User: What surface does this binder cover? The target is a single-stranded DNA-binding protein from Caudoviricetes.

Target sequence: MAIMAKKVSATARTASGREVRVYGELTADGSQVAVWSKAAHYGFYNLSRFDGGTLTASSFRKLLGVES

Starting binder: DDISVKEFPFNLKGYTINTKIFEEGDILTVELALFSKNGKFLLQAAAKIDVSKKDPKFEVELFSPDEELKIKYRDLLEEAVKEAIKKYKQ

Predicted starting complex, target first:
């Protein structure tokens, strides 16, 4: 059983190639993950889009398309 | 996906609000992004509303690493959820 995190972050690259810190936070009902950076919202993602249906550092990085 | 989704922007008190509403049965999930008058992203908010009830109650969750932004914009975003539902029904 994977340990689910309520909050995660990872470094991702913008379309311009600059690195930004991206944050993810599980909603109170546990169904979605709010995703944002200081400069931009990324939206809310259904937990089913995450690997294994759970929010972990690994599944968050996979969703962002960054190296694990 | 058997979830109905509608996305639209609107303005409230000079702020731009990008809205995404998911409707699944009697539950609306309202997701907002708040932007300043200059177009700067400020924070995101979410609420779930059971519309099968005559007077649905909901709590707005705020998402930002900056607690001062959550305090500053809480009332505006609570108002924005109500306005978003009204516009969704139009």
């Amino acid at each position: 059983m994977a340990i689910m995190a309520k909050k995660v972050s990872a470094t991702a690259r913008t379309a311009s190639g600059r690195e930004v810190r991206v944050y993810g936070e599980l909603t109170a009902d546990g169904s979605q993950v709010a995703v944002w950076s200081k400069a931009a919202h990324y939206g809310f993602y259904n937990l089913s889009r995450f690997d294994g249906g759970t929010l972990t550092a690994s599944s968050f990085r996979k969703l962002l398309g960054v190296e694990s | 996906d058997d979830i109905s989704v509608k996305e639209f922007p609107f303005n409230l008190k000079g702020y731009t609000i990008n809205t995404k509403i998911f409707e699944e049965g009697d539950i609306l999930t309202v997701e907002l992004a708040l932007f300043s008058k200059n177009g700067k992203f400020l924070l995101q908010a979410a609420a779930k509303i059971d519309v099968s009830k005559k007077d649905p109650k909901f709590e707005v969750e705020l998402f930002s690493p900056d607690e001062e932004l959550k305090i500053k914009y809480r009332d505006l975003l609570e108002e924005a959820v109500k306005e978003a539902i009204k516009k969704y029904k139009q």

Model: It covers several strands and their adjoining loops, including the target's aromatic W36, H41 and F44 and acidic D29. All structures and binding effects here are computed and would need confirming by experiment.

User: The first step changes the binder's N to Q at position 18 and F to Y at position 35. Both are strand residues: N18 grazes the target's H41, and F35 rests against it. Is binding predicted to drop?

Model: No, it is predicted to stay about level, so the starting design remains the current lead. Y35 adds a hydrogen bond to H41, but Q18 makes no lasting contact and the binder's Q44 loses its bond to the target's V35 backbone. These changes may cancel out.

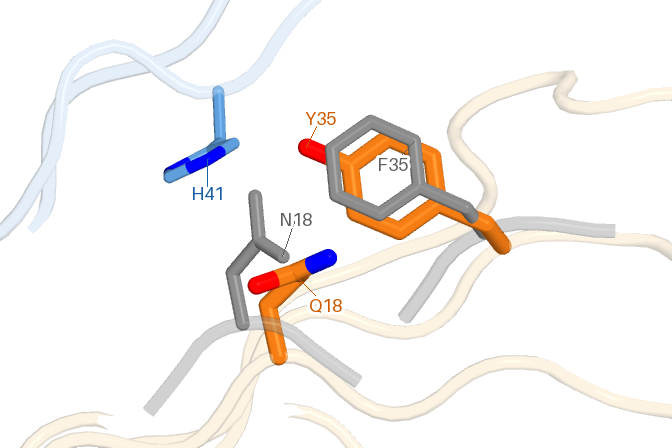
F to Y at position 35 and N to Q at position 18 near H41, with old side chains gray, new ones orange and target residues blue. Here and below, any dashes link polar atoms that lie close in one sampled model; the text goes by what most predictions agree on, which may be fewer bonds.

User: Next come F to M at position 41 and F to K at position 63. Loop residue F41 touches the target's W36, A39, A40 and H41; strand residue F63 touches its E25, T27, A34, W36 and F44. Does this enhance binding?

Model: No, it reduces predicted binding, and no reliable bound arrangement emerges. Removing both rings probably costs hydrophobic packing, though their effects cannot be separated here.

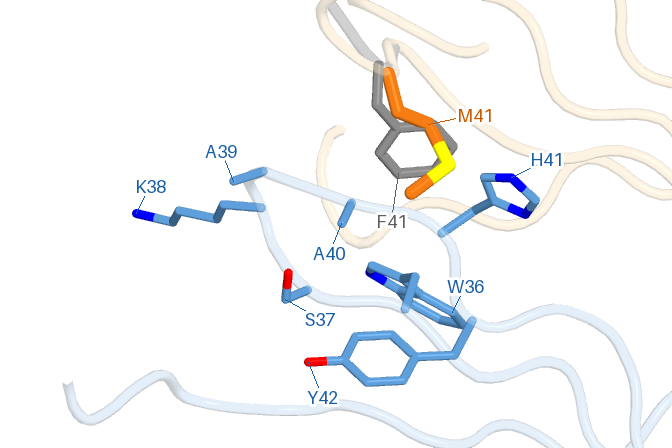
F to M at position 41, overlaid on the earlier pose, near the target's W36, A39, A40 and H41.

User: Take L to N at position 32 and E to L at position 61, both in strands. L32 brushes the target's F44, while E61 lies against T27 and A28 and hydrogen-bonds to the A28 backbone. True or false: binding changes very little.

Model: False; predicted binding deteriorates, and the binder's placement becomes uncertain. Leucine cannot make that side-chain hydrogen bond, but the polar N32 could also disturb the binder's core.

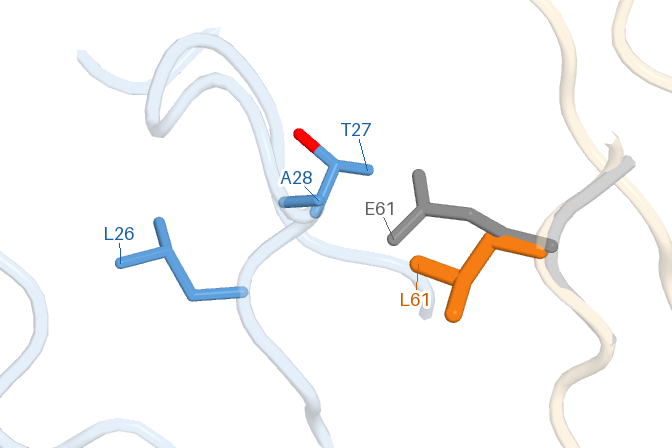
E to L at position 61, overlaid on the earlier pose, beside the target's L26, T27 and A28.

User: How does P to T at position 65 alter recognition? This loop proline sits against the target's W36.

Model: Predicted recognition improves greatly, and this becomes the current lead. T65 keeps W36 and also reaches the target's Y23. Replacing the rigid proline may let the loop settle against both rings.

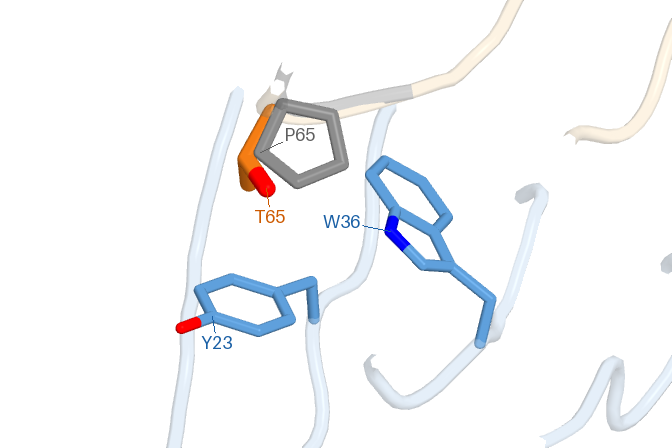
P to T at position 65 with the target's Y23 and W36.

User: Suppose we introduce D to N at position 2 and E to N at position 31. D2, in a loop, has no stable contact; E31, in a strand, hydrogen-bonds to the target's Q32 and touches F44. Is binding predicted to drop?

Model: No, it is predicted to rise, and both mutations carry forward. N31 keeps the same partners and N2 has none, so contacts do not explain the gain. Shedding negative charge might help near the target's acidic residues.

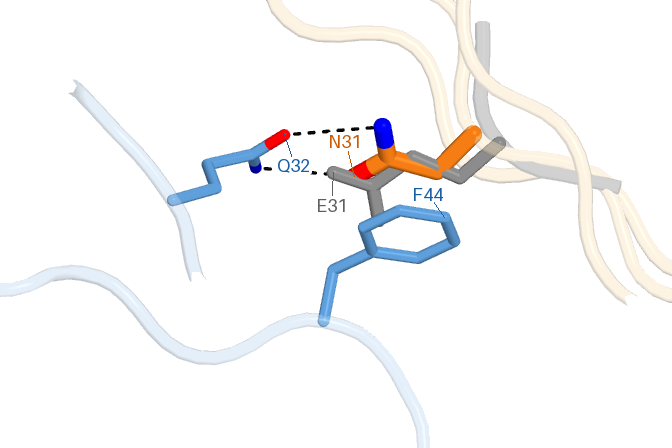
E to N at position 31 with the target's Q32 and F44.

User: Does F to M at position 41 alone enhance binding? F41 still meets the target's W36, A39, A40 and H41.

Model: No, predicted binding weakens. M41 retains only H41, and the binder's A33 and F35 lose their hold on that histidine. The phenyl ring seems to support neighbouring contacts as well as its own.

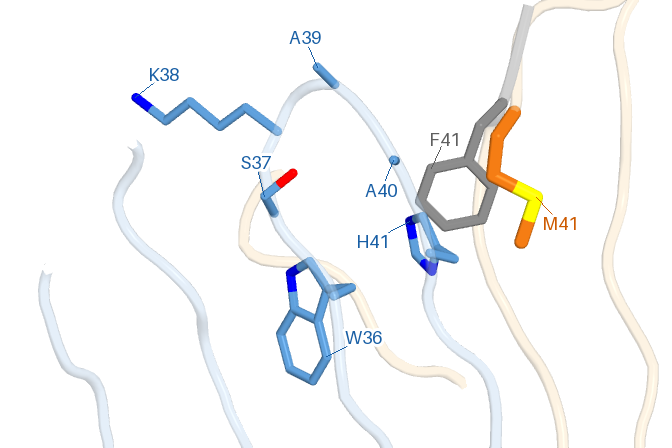
F to M at position 41 beside the target's W36 through H41.

User: Now D to S at position 1, E to N at position 24, Q to L at position 44 and K to Y at position 89. Only strand residue Q44 engages the target, touching H41, G43 and F44 and hydrogen-bonding to the V35 and G43 backbones. True or false: binding barely changes.

Model: False; predicted binding improves, and all these mutations enter the current lead. L44 gives up the hydrogen bonds but adds packing against the target's A34 and W36, while the other positions stay clear. Leucine plausibly suits this aromatic patch, although no mutation can be credited alone.

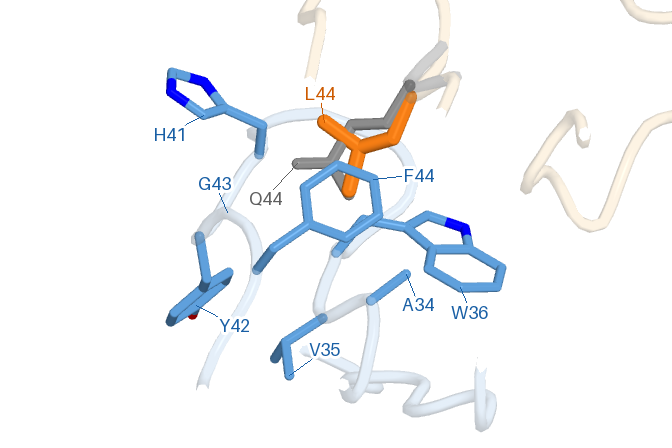
Q to L at position 44 among the target's A34, V35, W36, H41, G43 and F44.

User: How do N to V at position 31 and T to F at position 65 affect recognition? N31 contacts the target's Q32 and F44, and T65 its Y23 and W36.

Model: Predicted recognition worsens sharply, with no dependable model of the complex. Valine cannot keep the hydrogen bond to Q32, and phenylalanine may crowd the target's rings; either could be responsible.

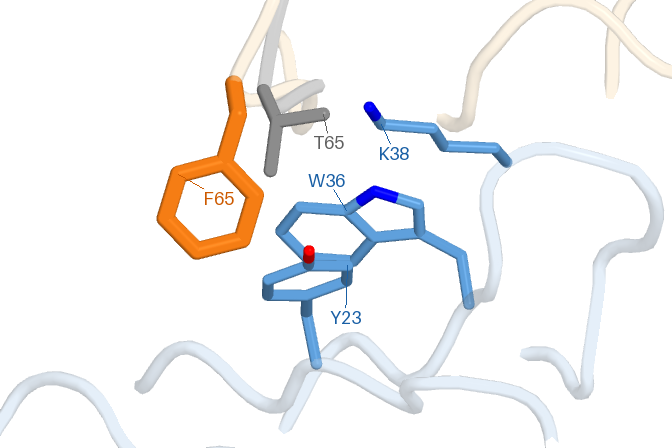
T to F at position 65, overlaid on the earlier pose, near the target's Y23, W36 and K38.

User: Assume T to S at position 29 and A to F at position 45. These strand residues only skim the target's Q32 and F44, respectively. Is binding predicted to drop?

Model: Yes, steeply, and the binder finds no convincing position. Such faint contacts explain little, but a large ring replacing alanine might distort the binder's own packing.

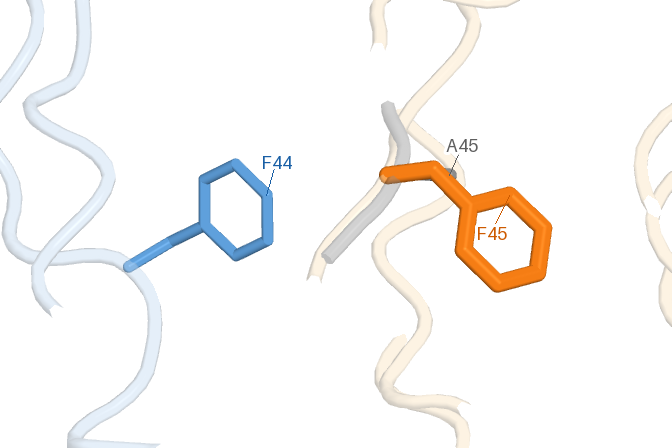
A to F at position 45, overlaid on the earlier pose, near the target's F44.

User: Does F to W at position 63 enhance binding? F63 spans the target's E25, T27, A34, W36 and F44.

Model: No, predicted binding falls heavily. W63 touches the same residues, while the binder's T65 loses the target's W36. That hardly explains so large a fall, but the bigger ring may fit poorly.

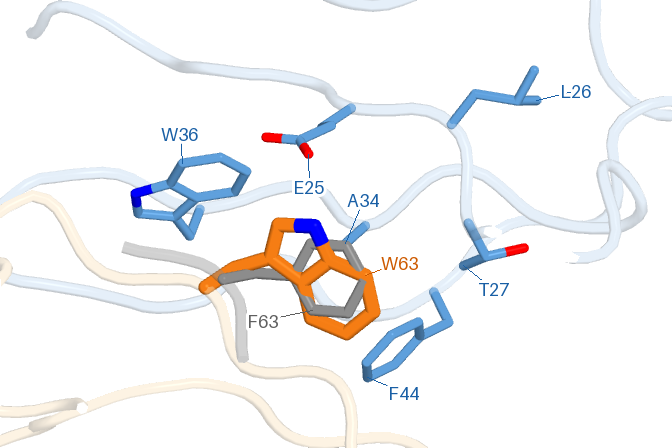
F to W at position 63 among the target's E25, T27, A34, W36 and F44.

User: Strand residue K48 leans on the target's D29 and forms a salt bridge with it. True or false: K to R at position 48 changes binding very little.

Model: True, according to the prediction, and the current lead keeps lysine. R48 loses the packing but preserves the salt bridge, suggesting that either positive side chain serves.

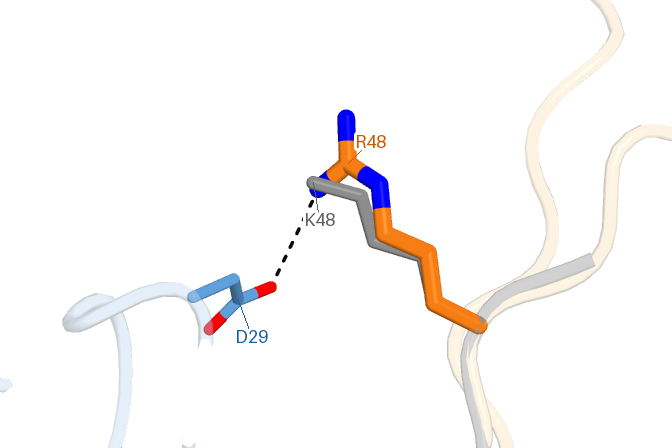
K to R at position 48 with the target's D29.

User: Consider L to G at position 44, A to D at position 46, E to I at position 61 and T to H at position 65. L44 covers the target's aromatic patch, strand residue A46 meets F44, E61 holds T27 and A28, and T65 meets Y23 and W36. What happens to recognition?

Model: It is predicted to become far worse, with no trustworthy binding geometry. Glycine removes hydrophobic bulk, aspartate puts charge by a ring, and isoleucine cannot make the hydrogen bond to A28. Their shares, and histidine's, are unresolved.

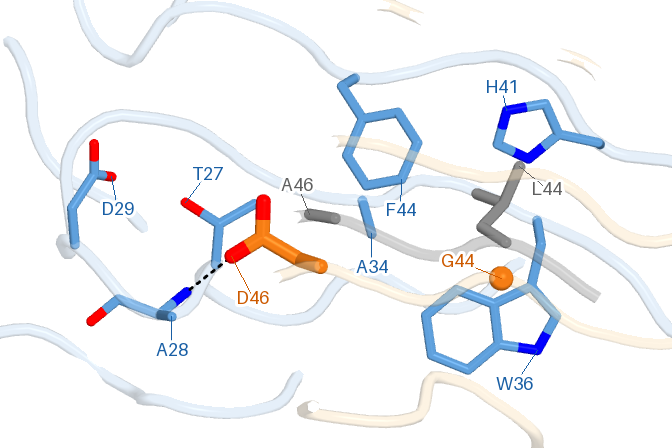
L to G at position 44 and A to D at position 46, with the target's D29, A34, W36, H41 and F44.

User: Suppose F to L at position 22, a strand site just brushing the target's Q32. Is binding predicted to drop?

Model: No, it is predicted to hold roughly steady, and the current lead stands. L22 is equally peripheral. The binder's T65 loses the target's W36 here too, so that contact alone appears dispensable.

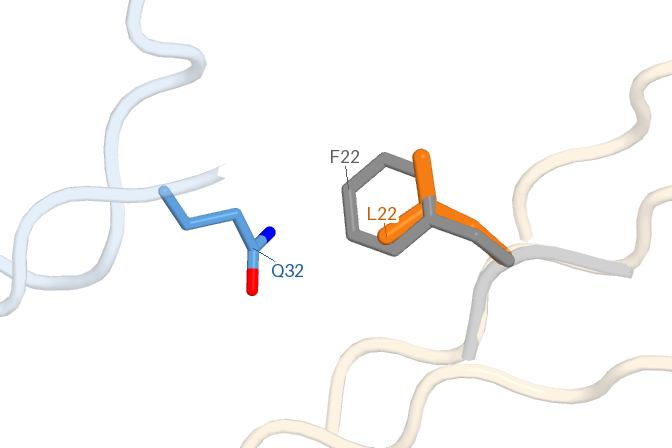
F to L at position 22 near the target's Q32.

User: Does F to Y at position 22 with E to V at position 61 enhance binding? F22 grazes the target's Q32, and E61 grips T27 and A28.

Model: No, predicted binding is much weaker, and the docking is uncertain. Losing the hydrogen bond to A28 is a plausible cause, though tyrosine's effect is not isolated.

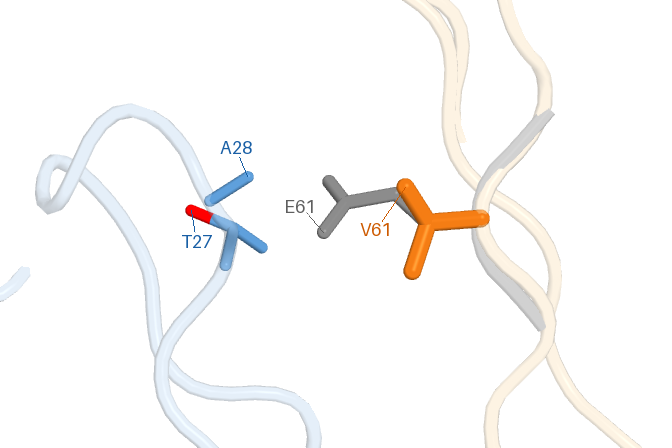
E to V at position 61, overlaid on the earlier pose, beside the target's T27 and A28.

User: Take N to E at position 18, S to D at position 36, E to H at position 61 and I to K at position 71. Only E61 has lasting target contacts, with T27 and A28. True or false: binding changes little.

Model: False; predicted binding deteriorates badly, leaving no credible placement. Histidine may not reproduce glutamate's fit, and the new charges, including lysine in the binder's helix, could upset its fold.

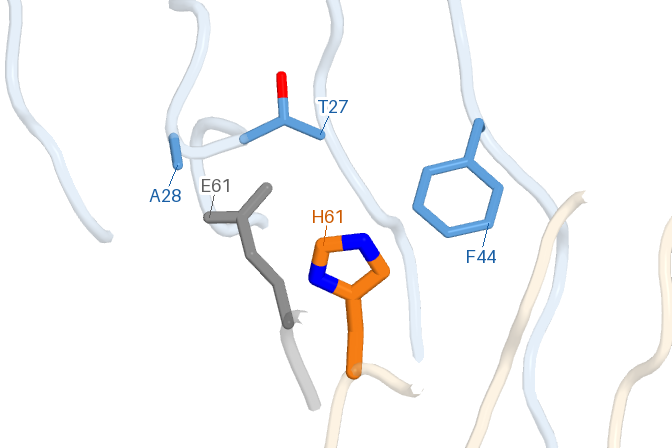
E to H at position 61 with the target's T27, A28 and F44.

User: How is recognition altered by A to D at position 33, F to Y at position 35, F to Y at position 41 and E to Q at position 61? Strand residue A33 joins F35 and F41 around the target's H41; F41 also meets W36, A39 and A40, and E61 meets T27 and A28.

Model: Predicted recognition worsens. D33 and Y35 hydrogen-bond to H41, and Q61 keeps its contacts and adds a bond to the target's L26 backbone. However, Y35 stops packing against H41, Y41 loses W36 and A39, and the binder's L44 loses W36. The added bonds apparently cannot repay the lost packing.

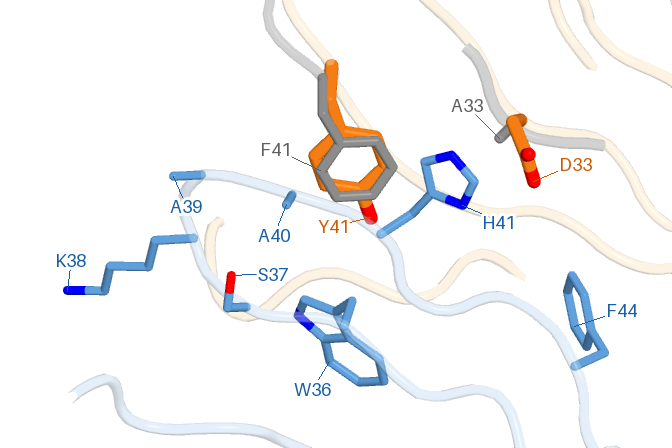
F to Y at position 41 and A to D at position 33, with the target's W36, A39, A40, H41 and F44.

User: Which design is best overall?

Model: The lead from step seven, predicted to bind far better than the start and with a confidently modelled interface. It carries S1, N2, N24, N31, L44, T65 and Y89.

Final binder: SNISVKEFPFNLKGYTINTKIFENGDILTVNLALFSKNGKFLLLAAAKIDVSKKDPKFEVELFSTDEELKIKYRDLLEEAVKEAIKKYYQ

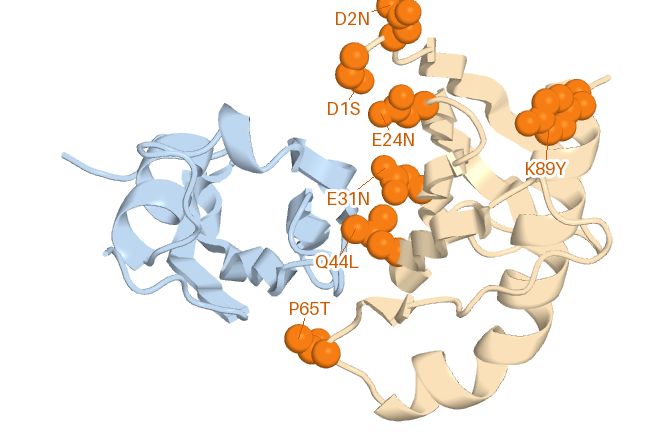
The final complex, with the target pale blue, the binder pale orange and side chains that differ from the start as orange spheres.

User: What does this target want from a binder?

Model: The predictions favor close hydrophobic packing over the target's W36, H41 and F44, using the binder's F41, F63 and probably L44, supported by A33, F35 and A46. They prefer threonine to proline at position 65, beside the target's Y23.

Around that centre, they favor polar partners: N31 for the target's Q32, lysine or arginine at position 48 for D29, and E61 for the A28 backbone. Every variant replacing E61 fares worse, though always with other mutations present.

They argue against methionine at position 41, tryptophan at position 63 and, more tentatively, bulky rings at positions 45 and 65 or trading packing around the target's H41 for hydrogen bonds.